Biochemist: The target is a bacterial DUF2384 domain-containing protein, possibly just one domain of it, and the binder is a 64-residue minibinder.

The target sequence: MAASESLTTRRLVSTLGGRRALGSGPQNLNALRLRLRQGLPYEVLRALSSAYDLDVRSLALVLRIPPRTLARRRRERRLRPDESDRLFRVARIAALAEESLGGRDRAARWLKRPNRALGNAIPLDHLDTDLGARQVEDILGRISHGIYS

The starting binder: SEIRTVRSMIRGLKRILEEIEKEKRKGKGHDSHELDEVMLEVLAWIFILEFILEDLEARRRRAQ

A model of the two together, with the target as the first chain:
Amino acid sequence: MAASESLTTRRLVSTLGGRRALGSGPQNLNALRLRLRQGLPYEVLRALSSAYDLDVRSLALVLRIPPRTLARRRRERRLRPDESDRLFRVARIAALAEESLGGRDRAARWLKRPNRALGNAIPLDHLDTDLGARQVEDILGRISHGIYS
Amino acid sequence: SEIRTVRSMIRGLKRILEEIEKEKRKGKGHDSHELDEVMLEVLAWIFILEFILEDLEARRRRAQ
């Protein structure tokens, strides 16, 4: 008995109108979750860096990739699974920032600007830990509800 | 092609977002937290796949 699809996938199907309504969506999501375990392509790192105008070395530090290791990952064309998990976390928070702030340029600036709710830390730098990422998510959630910026 | 596969995945993920929106309109937030978590996951995958698609398209242009 193979490990089942995550309970989230099964619940997604049962909650959202079943397989007819969702088509191949749940299967696609499951395939991507499995691919994350294999490691994301190195080019995703560069794409995120470019899309949000982030310094590549700063982003690599958030992923906990030392400078010498970064050059190796580029040659290998693939990130390690743990690095990919952290990159996905950055991507998720960037998506939330875009939704909360109403645009990619606003999200990019917000992620790089010292933030009073973080004791003047830069939100991007907080994404290197799960706790820091949760703090950033909480702030963005409050922005969506009009509490603060 | 790989480009066609990635586009198809993006469409499937956008379908999930549409269904989440429909479900949120039905209720006053029961299941809301779980749906928000899935929504953010799906949005992150779409961002990643769009970057991959852009890279694949750029490579195709260079090969022409």

What is the site like?

Structural biologist: It is mostly helical. The target's L29, L32, L36, V44, F88 and A91 form a nonpolar surface, with charged residues such as R33, E43, R92 and E99 nearby. The binder lays two helices against it. All structures here are computed, and each change in binding is a model's prediction about that variant's interface.

Biochemist: With the starting binder as the reference, the first candidate has R15Y, E41D and I52L. What do the old residues touch?

Structural biologist: R15 hydrogen-bonds to the backbone of target A21, and I52 rests on target V44. E41 lies against the target's L29 and F88 and pairs with its R33. The swaps bring a large predicted loss. The binder cannot be placed reliably, so the cause stays open.

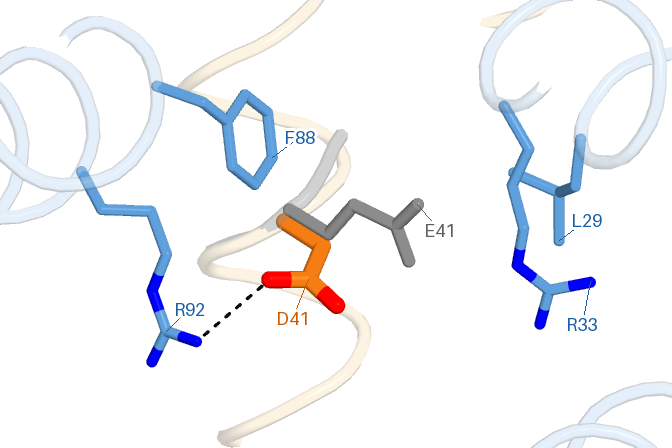
E41D near target L29, R33, F88 and R92, with the old side chain gray, the new one orange and the target's residues blue. Throughout, dashed lines are the polar contacts of just the one model drawn; the text goes by what most predictions agree on, which may be fewer bonds.

Biochemist: What about I16F with W45F?

Structural biologist: I16, in the first helix, touches target G25; W45, in the second, sits among target L32, L36, L40 and F88. The modelled interaction gets much weaker. F16 reaches target L12, L22, G25 and P26, while F45 trades target L40 for L29 and R33. Both rings find partners, so their contacts don't explain the drop, though binder D31 loses its salt bridge to target R11.

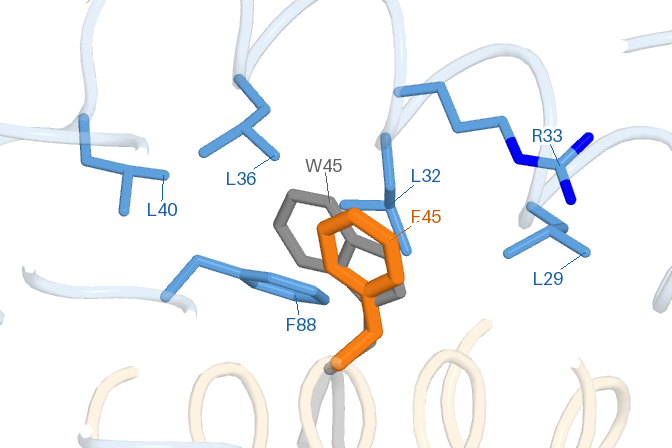
W45F among target L32, L36, L40 and F88.

Biochemist: And E19M, E34K and E41S?

Structural biologist: E19 lies against target L16, A21 and L22, while E34 and E41 pair with target R11 and R33. The predicted effect is strongly negative, with no dependable pose. Removing three acids, and putting lysine near an arginine, may spoil the charge match.

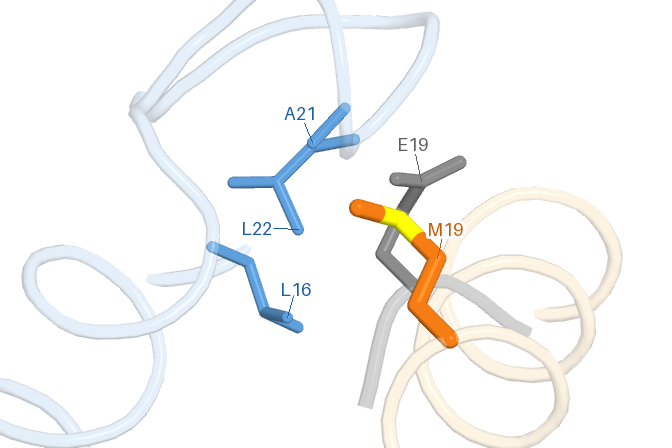
E19M beside target L16, A21 and L22.

Biochemist: Next come E19R, A44M, I48V and F51Y.

Structural biologist: E19 has those same neighbours. A44 faces target F88, A91 and R92; I48 meets target V44, F88 and A91; F51 covers target A47 and A51. This candidate is predicted to bind far more weakly, and its placement is uncertain. Methionine may crowd the space alanine occupies, but any of the four could contribute.

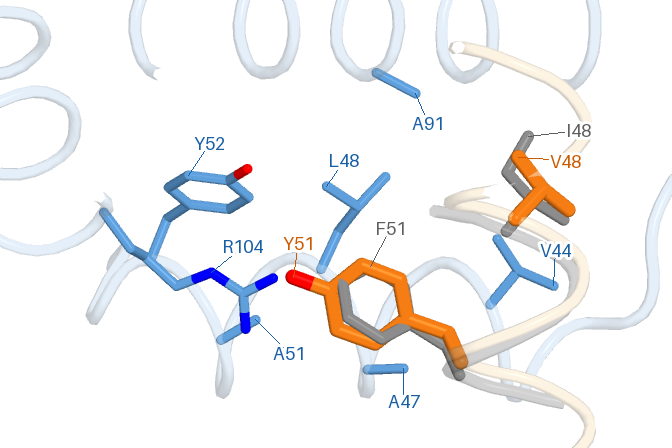
F51Y and I48V, overlaid on the earlier pose, near target V44, A47, A51 and A91.

Biochemist: How do E19Q, E23Y, V38H and I48Y fare?

Structural biologist: Besides the contacts of E19 and I48, E23 touches target T15 and L16, and V38 touches target L12. The set is predicted to be highly deleterious. No trustworthy pose emerges; perhaps histidine and tyrosine are too bulky and polar for these nonpolar spots.

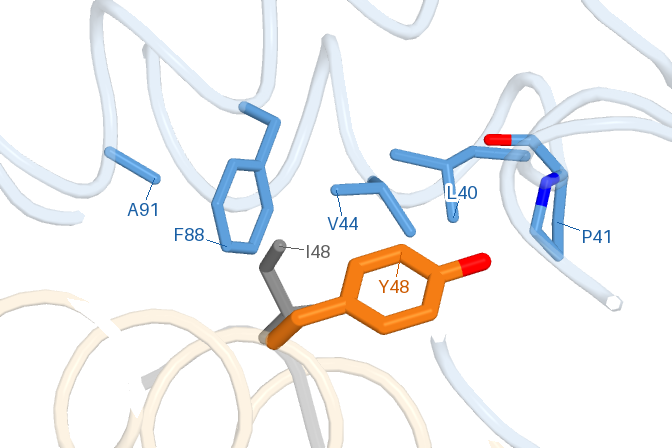
I48Y, overlaid on the earlier pose, near target V44, F88 and A91.

Biochemist: Suppose I16F is paired with A44G.

Structural biologist: Again I16 starts on target G25, and A44 against target F88, A91 and R92. This is a predicted gain, and the candidate becomes the reference. F16 spreads over target L22, G25 and P26, G44 only grazes the surface, and binder H30 picks up target R11 and L12. Losing a methyl group may let the helix settle differently. Since I16F also appears in a predicted loss, its company evidently matters.

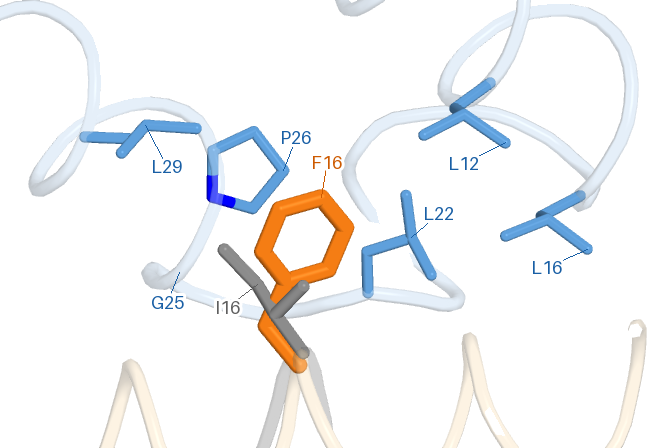
I16F near target L22, G25 and P26.

Biochemist: On that background, what of L13Y, E21F, V38A and L40A?

Structural biologist: L13 touches target N28 and L29, V38 target T8 and L12, and binder L40 target R92, L96 and E137. E21 has no regular partner. The modelled interaction weakens sharply. The binder shifts, with Y13 on target L32 and F21 on target E99, while A38 barely reaches the surface and A40 loses target E137. Trimming two nonpolar side chains may loosen the second helix.

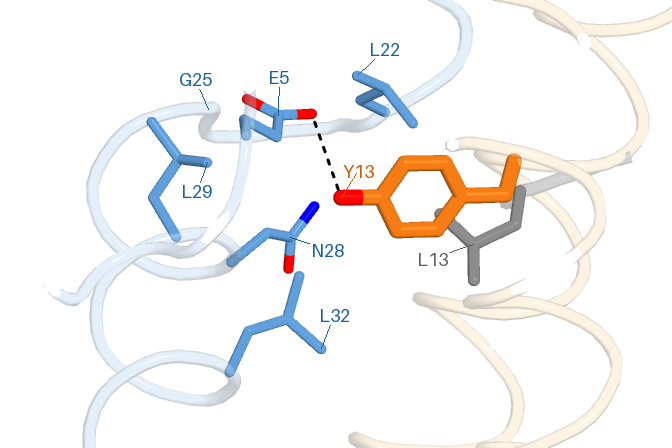
L13Y near target N28, L29 and L32.

Biochemist: Then R15A, D31T and F47L?

Structural biologist: In this reference, R15 and D31 make no lasting contact, while F47 touches target L48, Y52, A91, A94 and A95. The predicted effect is positive, so all three carry forward into a new reference. L47 keeps target Y52, A91 and A95, binder I48 gains target L40, and A15 and T31 stay unengaged. Leucine may fit more easily than the ring, although its effect is not isolated.

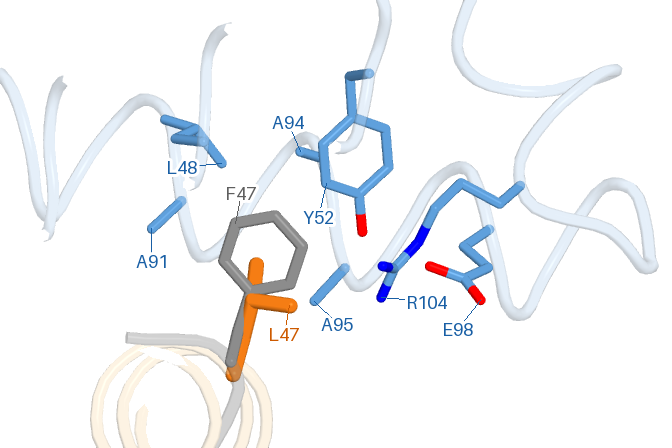
F47L near target Y52, A91 and A95.

Biochemist: What happens with L40H, G44D and D55Y?

Structural biologist: Binder L40 rests on target L96 and E137, G44 skims target F88, A91, R92 and A95, and D55 sits against the like-charged target E43. A large loss is predicted, without a credible pose. Aspartate at 44 might force a charge into a tight, largely nonpolar space, in keeping with the earlier concern about methionine.

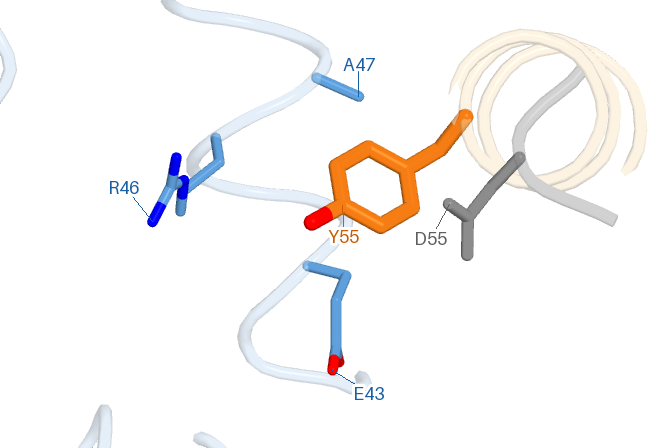
D55Y near target E43, R46 and A47.

Biochemist: Consider F16I, K26R, D36N and D55N.

Structural biologist: F16 now only brushes target L16 and L29, D55 adjoins target E43, and K26 and D36 lack steady partners. The candidate is predicted to bind more weakly. It adopts another pose, with I16 on target V44 and L48 and the other three new residues unengaged. The ring may help specify the pose, though isoleucine serves in the starting binder.

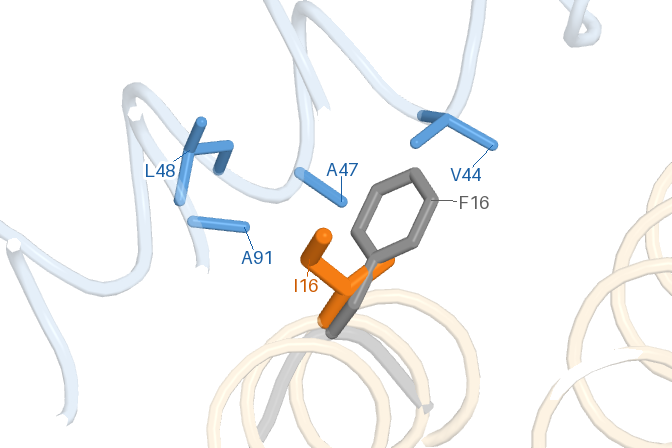
F16I near target V44 and L48, with the old binder overlaid on the new pose.

Biochemist: And M9R, E41D and I52V?

Structural biologist: M9 touches target L32, and I52 target P41 and V44. E41 lies on target L29 and F88 and bridges to its R33. The combination is predicted to be neutral, so the reference stands. R9 hydrogen-bonds to target N28, D41 switches its salt bridge to target R92, and V52 just reaches target V44. New polar contacts may offset lost packing. E41D, also in the first candidate, is thus tolerable in this setting.

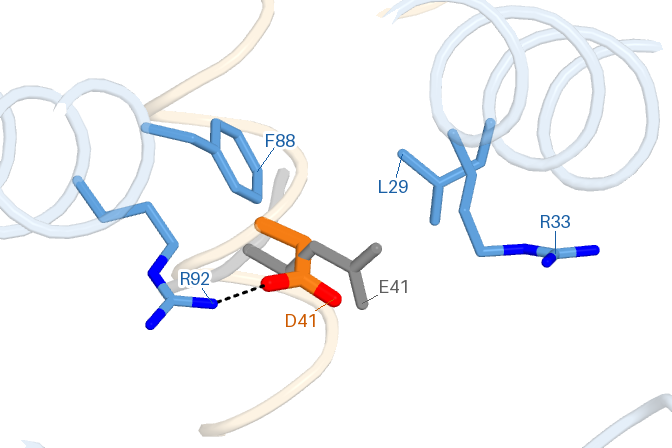
E41D near target R33, F88 and R92.

Biochemist: How about E37A, W45N and L49K?

Structural biologist: E37 is near another acid, target E137. W45 covers target L32, L36, L40 and F88, and L49 also touches that L32. The predicted effect is heavily negative, and the pose is unresolved. Asparagine and lysine are probably poor partners for this leucine-rich patch.

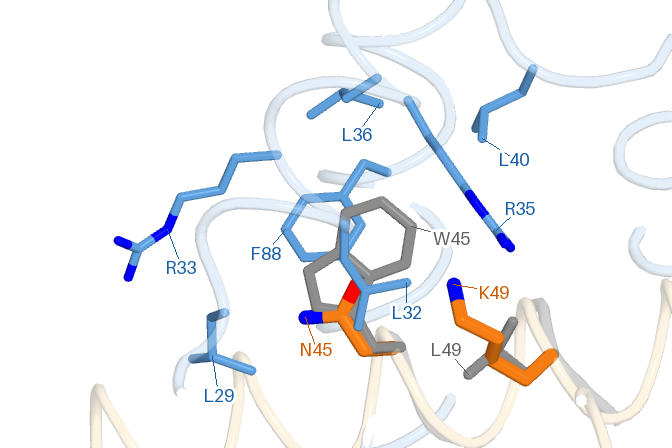
W45N and L49K, overlaid on the earlier pose, near target L32, L36, L40 and F88.

Biochemist: What do L35N and L40R do?

Structural biologist: L35 has no consistent contact, and binder L40 leans on target L96 and E137. Predicted binding is essentially unchanged, and neither swap is kept. N35 grazes target L12, while R40 lies along target R92 and L96 and forms a salt bridge with E137 there. Arginine's long stem may stand in for leucine.

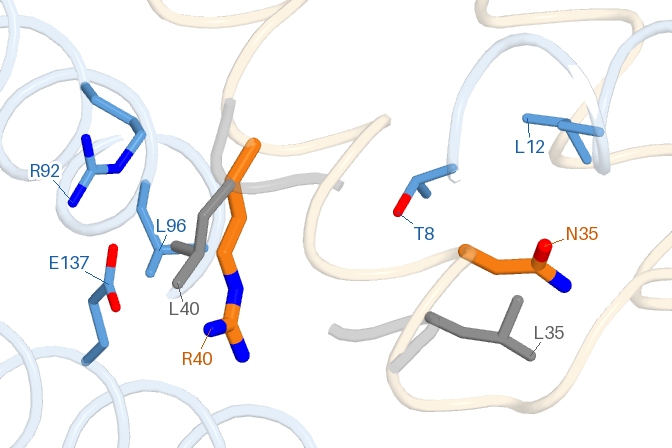
L40R and L35N with target L12, R92, L96 and E137.

Biochemist: Take F16L with E23R.

Structural biologist: F16 lightly touches target L16 and L29, and E23 has no stable partner here. The modelled interaction becomes far weaker. In a different pose, L16 of the binder lands on target A47 and L48, and R23 pairs with target E43 but approaches its R46. Both candidates that remove the ring relocate, which suggests it matters, though each has other swaps.

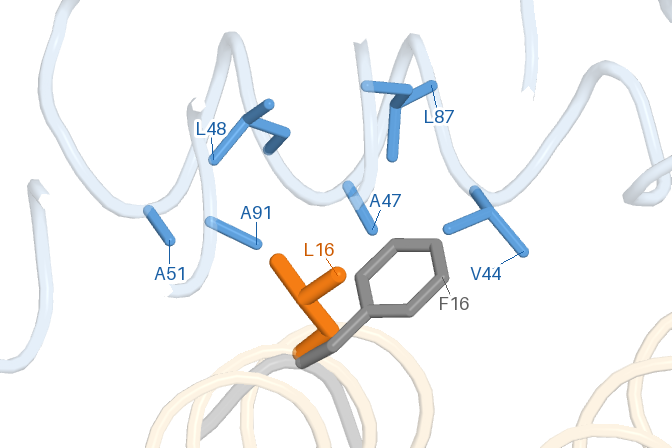
F16L near target A47 and L48, with the old binder overlaid on the new pose.

Biochemist: And E19G, E34L and L43R?

Structural biologist: Neither E19 nor E34 holds a contact in this reference, and L43 hardly reaches target A95. The predicted effect is neutral, leaving the reference in place. G19 stays free, L34 meets target T8 and L12, and R43 pairs with target E99. These peripheral contacts apparently add little overall.

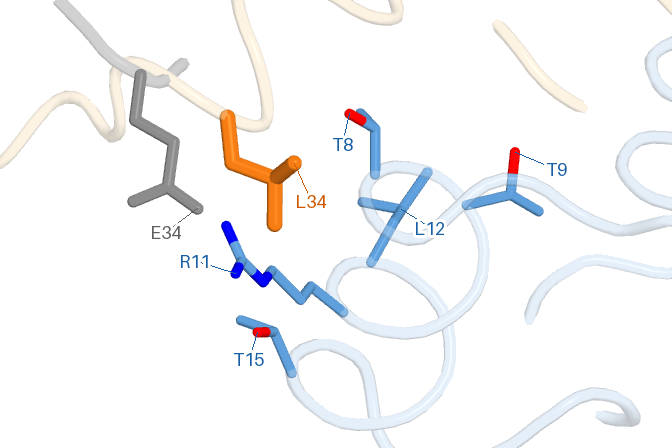
E34L near target T8 and L12.

Biochemist: What about M9I with D55N?

Structural biologist: M9 rests on target L32, and D55 beside target E43. The pair is predicted to be severely deleterious, and no reliable pose is found. The old contacts offer little explanation, since removing a like charge ought to help. Still, both candidates containing D55N are predicted losses.

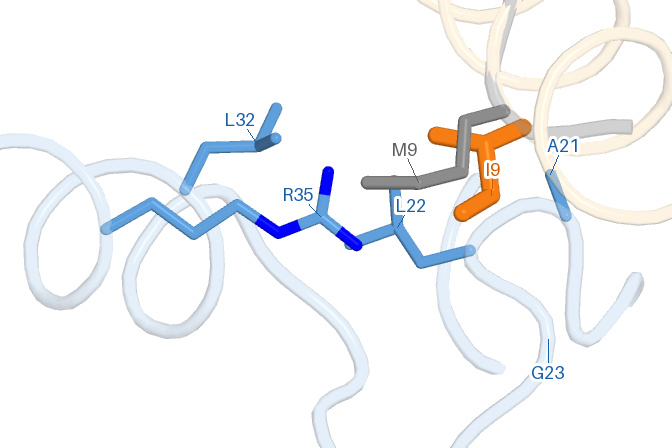
M9I, overlaid on the earlier pose, near target L22, L32 and R35.

Biochemist: Now G12N, E37Q, M39K and W45F.

Structural biologist: G12 and M39 have no steady partners, E37 is near the like-charged target E137, and W45 sits among target L32, L36, L40 and F88. The modelled interaction gets stronger, making this the reference. N12 touches target S24 and hydrogen-bonds to its N28, Q37 hydrogen-bonds to target E137, and K39 pairs with target E99. F45 contacts target L29, L32, R33, L36 and F88. Better polar matching is a plausible reason, but no swap is isolated, and W45F accompanies a large predicted loss in the second candidate.

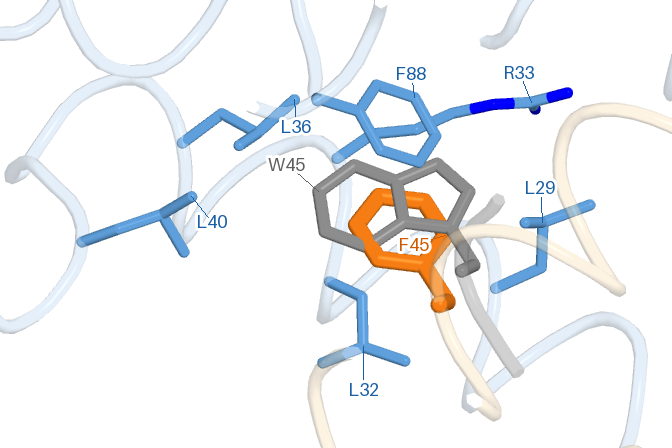
W45F among target L29, L32, R33, L36 and F88.

Biochemist: Which design comes out best overall?

Structural biologist: That last one. It carries G12N, R15A, I16F, D31T, E37Q, M39K, A44G, W45F and F47L, and is predicted to bind far more tightly than the start, with a confidently modelled interface.

Its sequence: SEIRTVRSMIRNLKAFLEEIEKEKRKGKGHTSHELDQVKLEVLGFILILEFILEDLEARRRRAQ

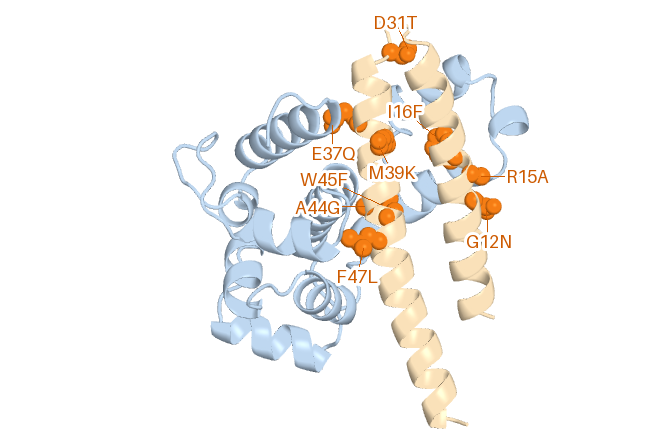
The final complex, target pale blue and binder pale orange, with side chains that differ from the start as orange spheres.

Biochemist: So what does this target want from a binder?

Structural biologist: The predictions favor a nonpolar face on the second helix: an aromatic ring at binder position 45 and leucine at 49 by target L32, leucine at 47 and isoleucine at 48 by target A91, and very little side chain at 44. On the first helix they favor phenylalanine at 16, over target L22, G25 and P26.

Around that core they favor matched polar groups: an acid at binder 41 for target R33 or R92, lysine at 39 for target E99, and amides at 12 and 37 for target N28 and E137. Binder position 40 appears to accept leucine or arginine.

They disfavor bulk or charge at binder 44, polar residues at 45, 48 and 49, and removing the ring at 16. Replacing binder D55 also appears only in predicted losses, despite its acidic neighbour. Because the swaps always come in groups, these preferences are inferences about combinations.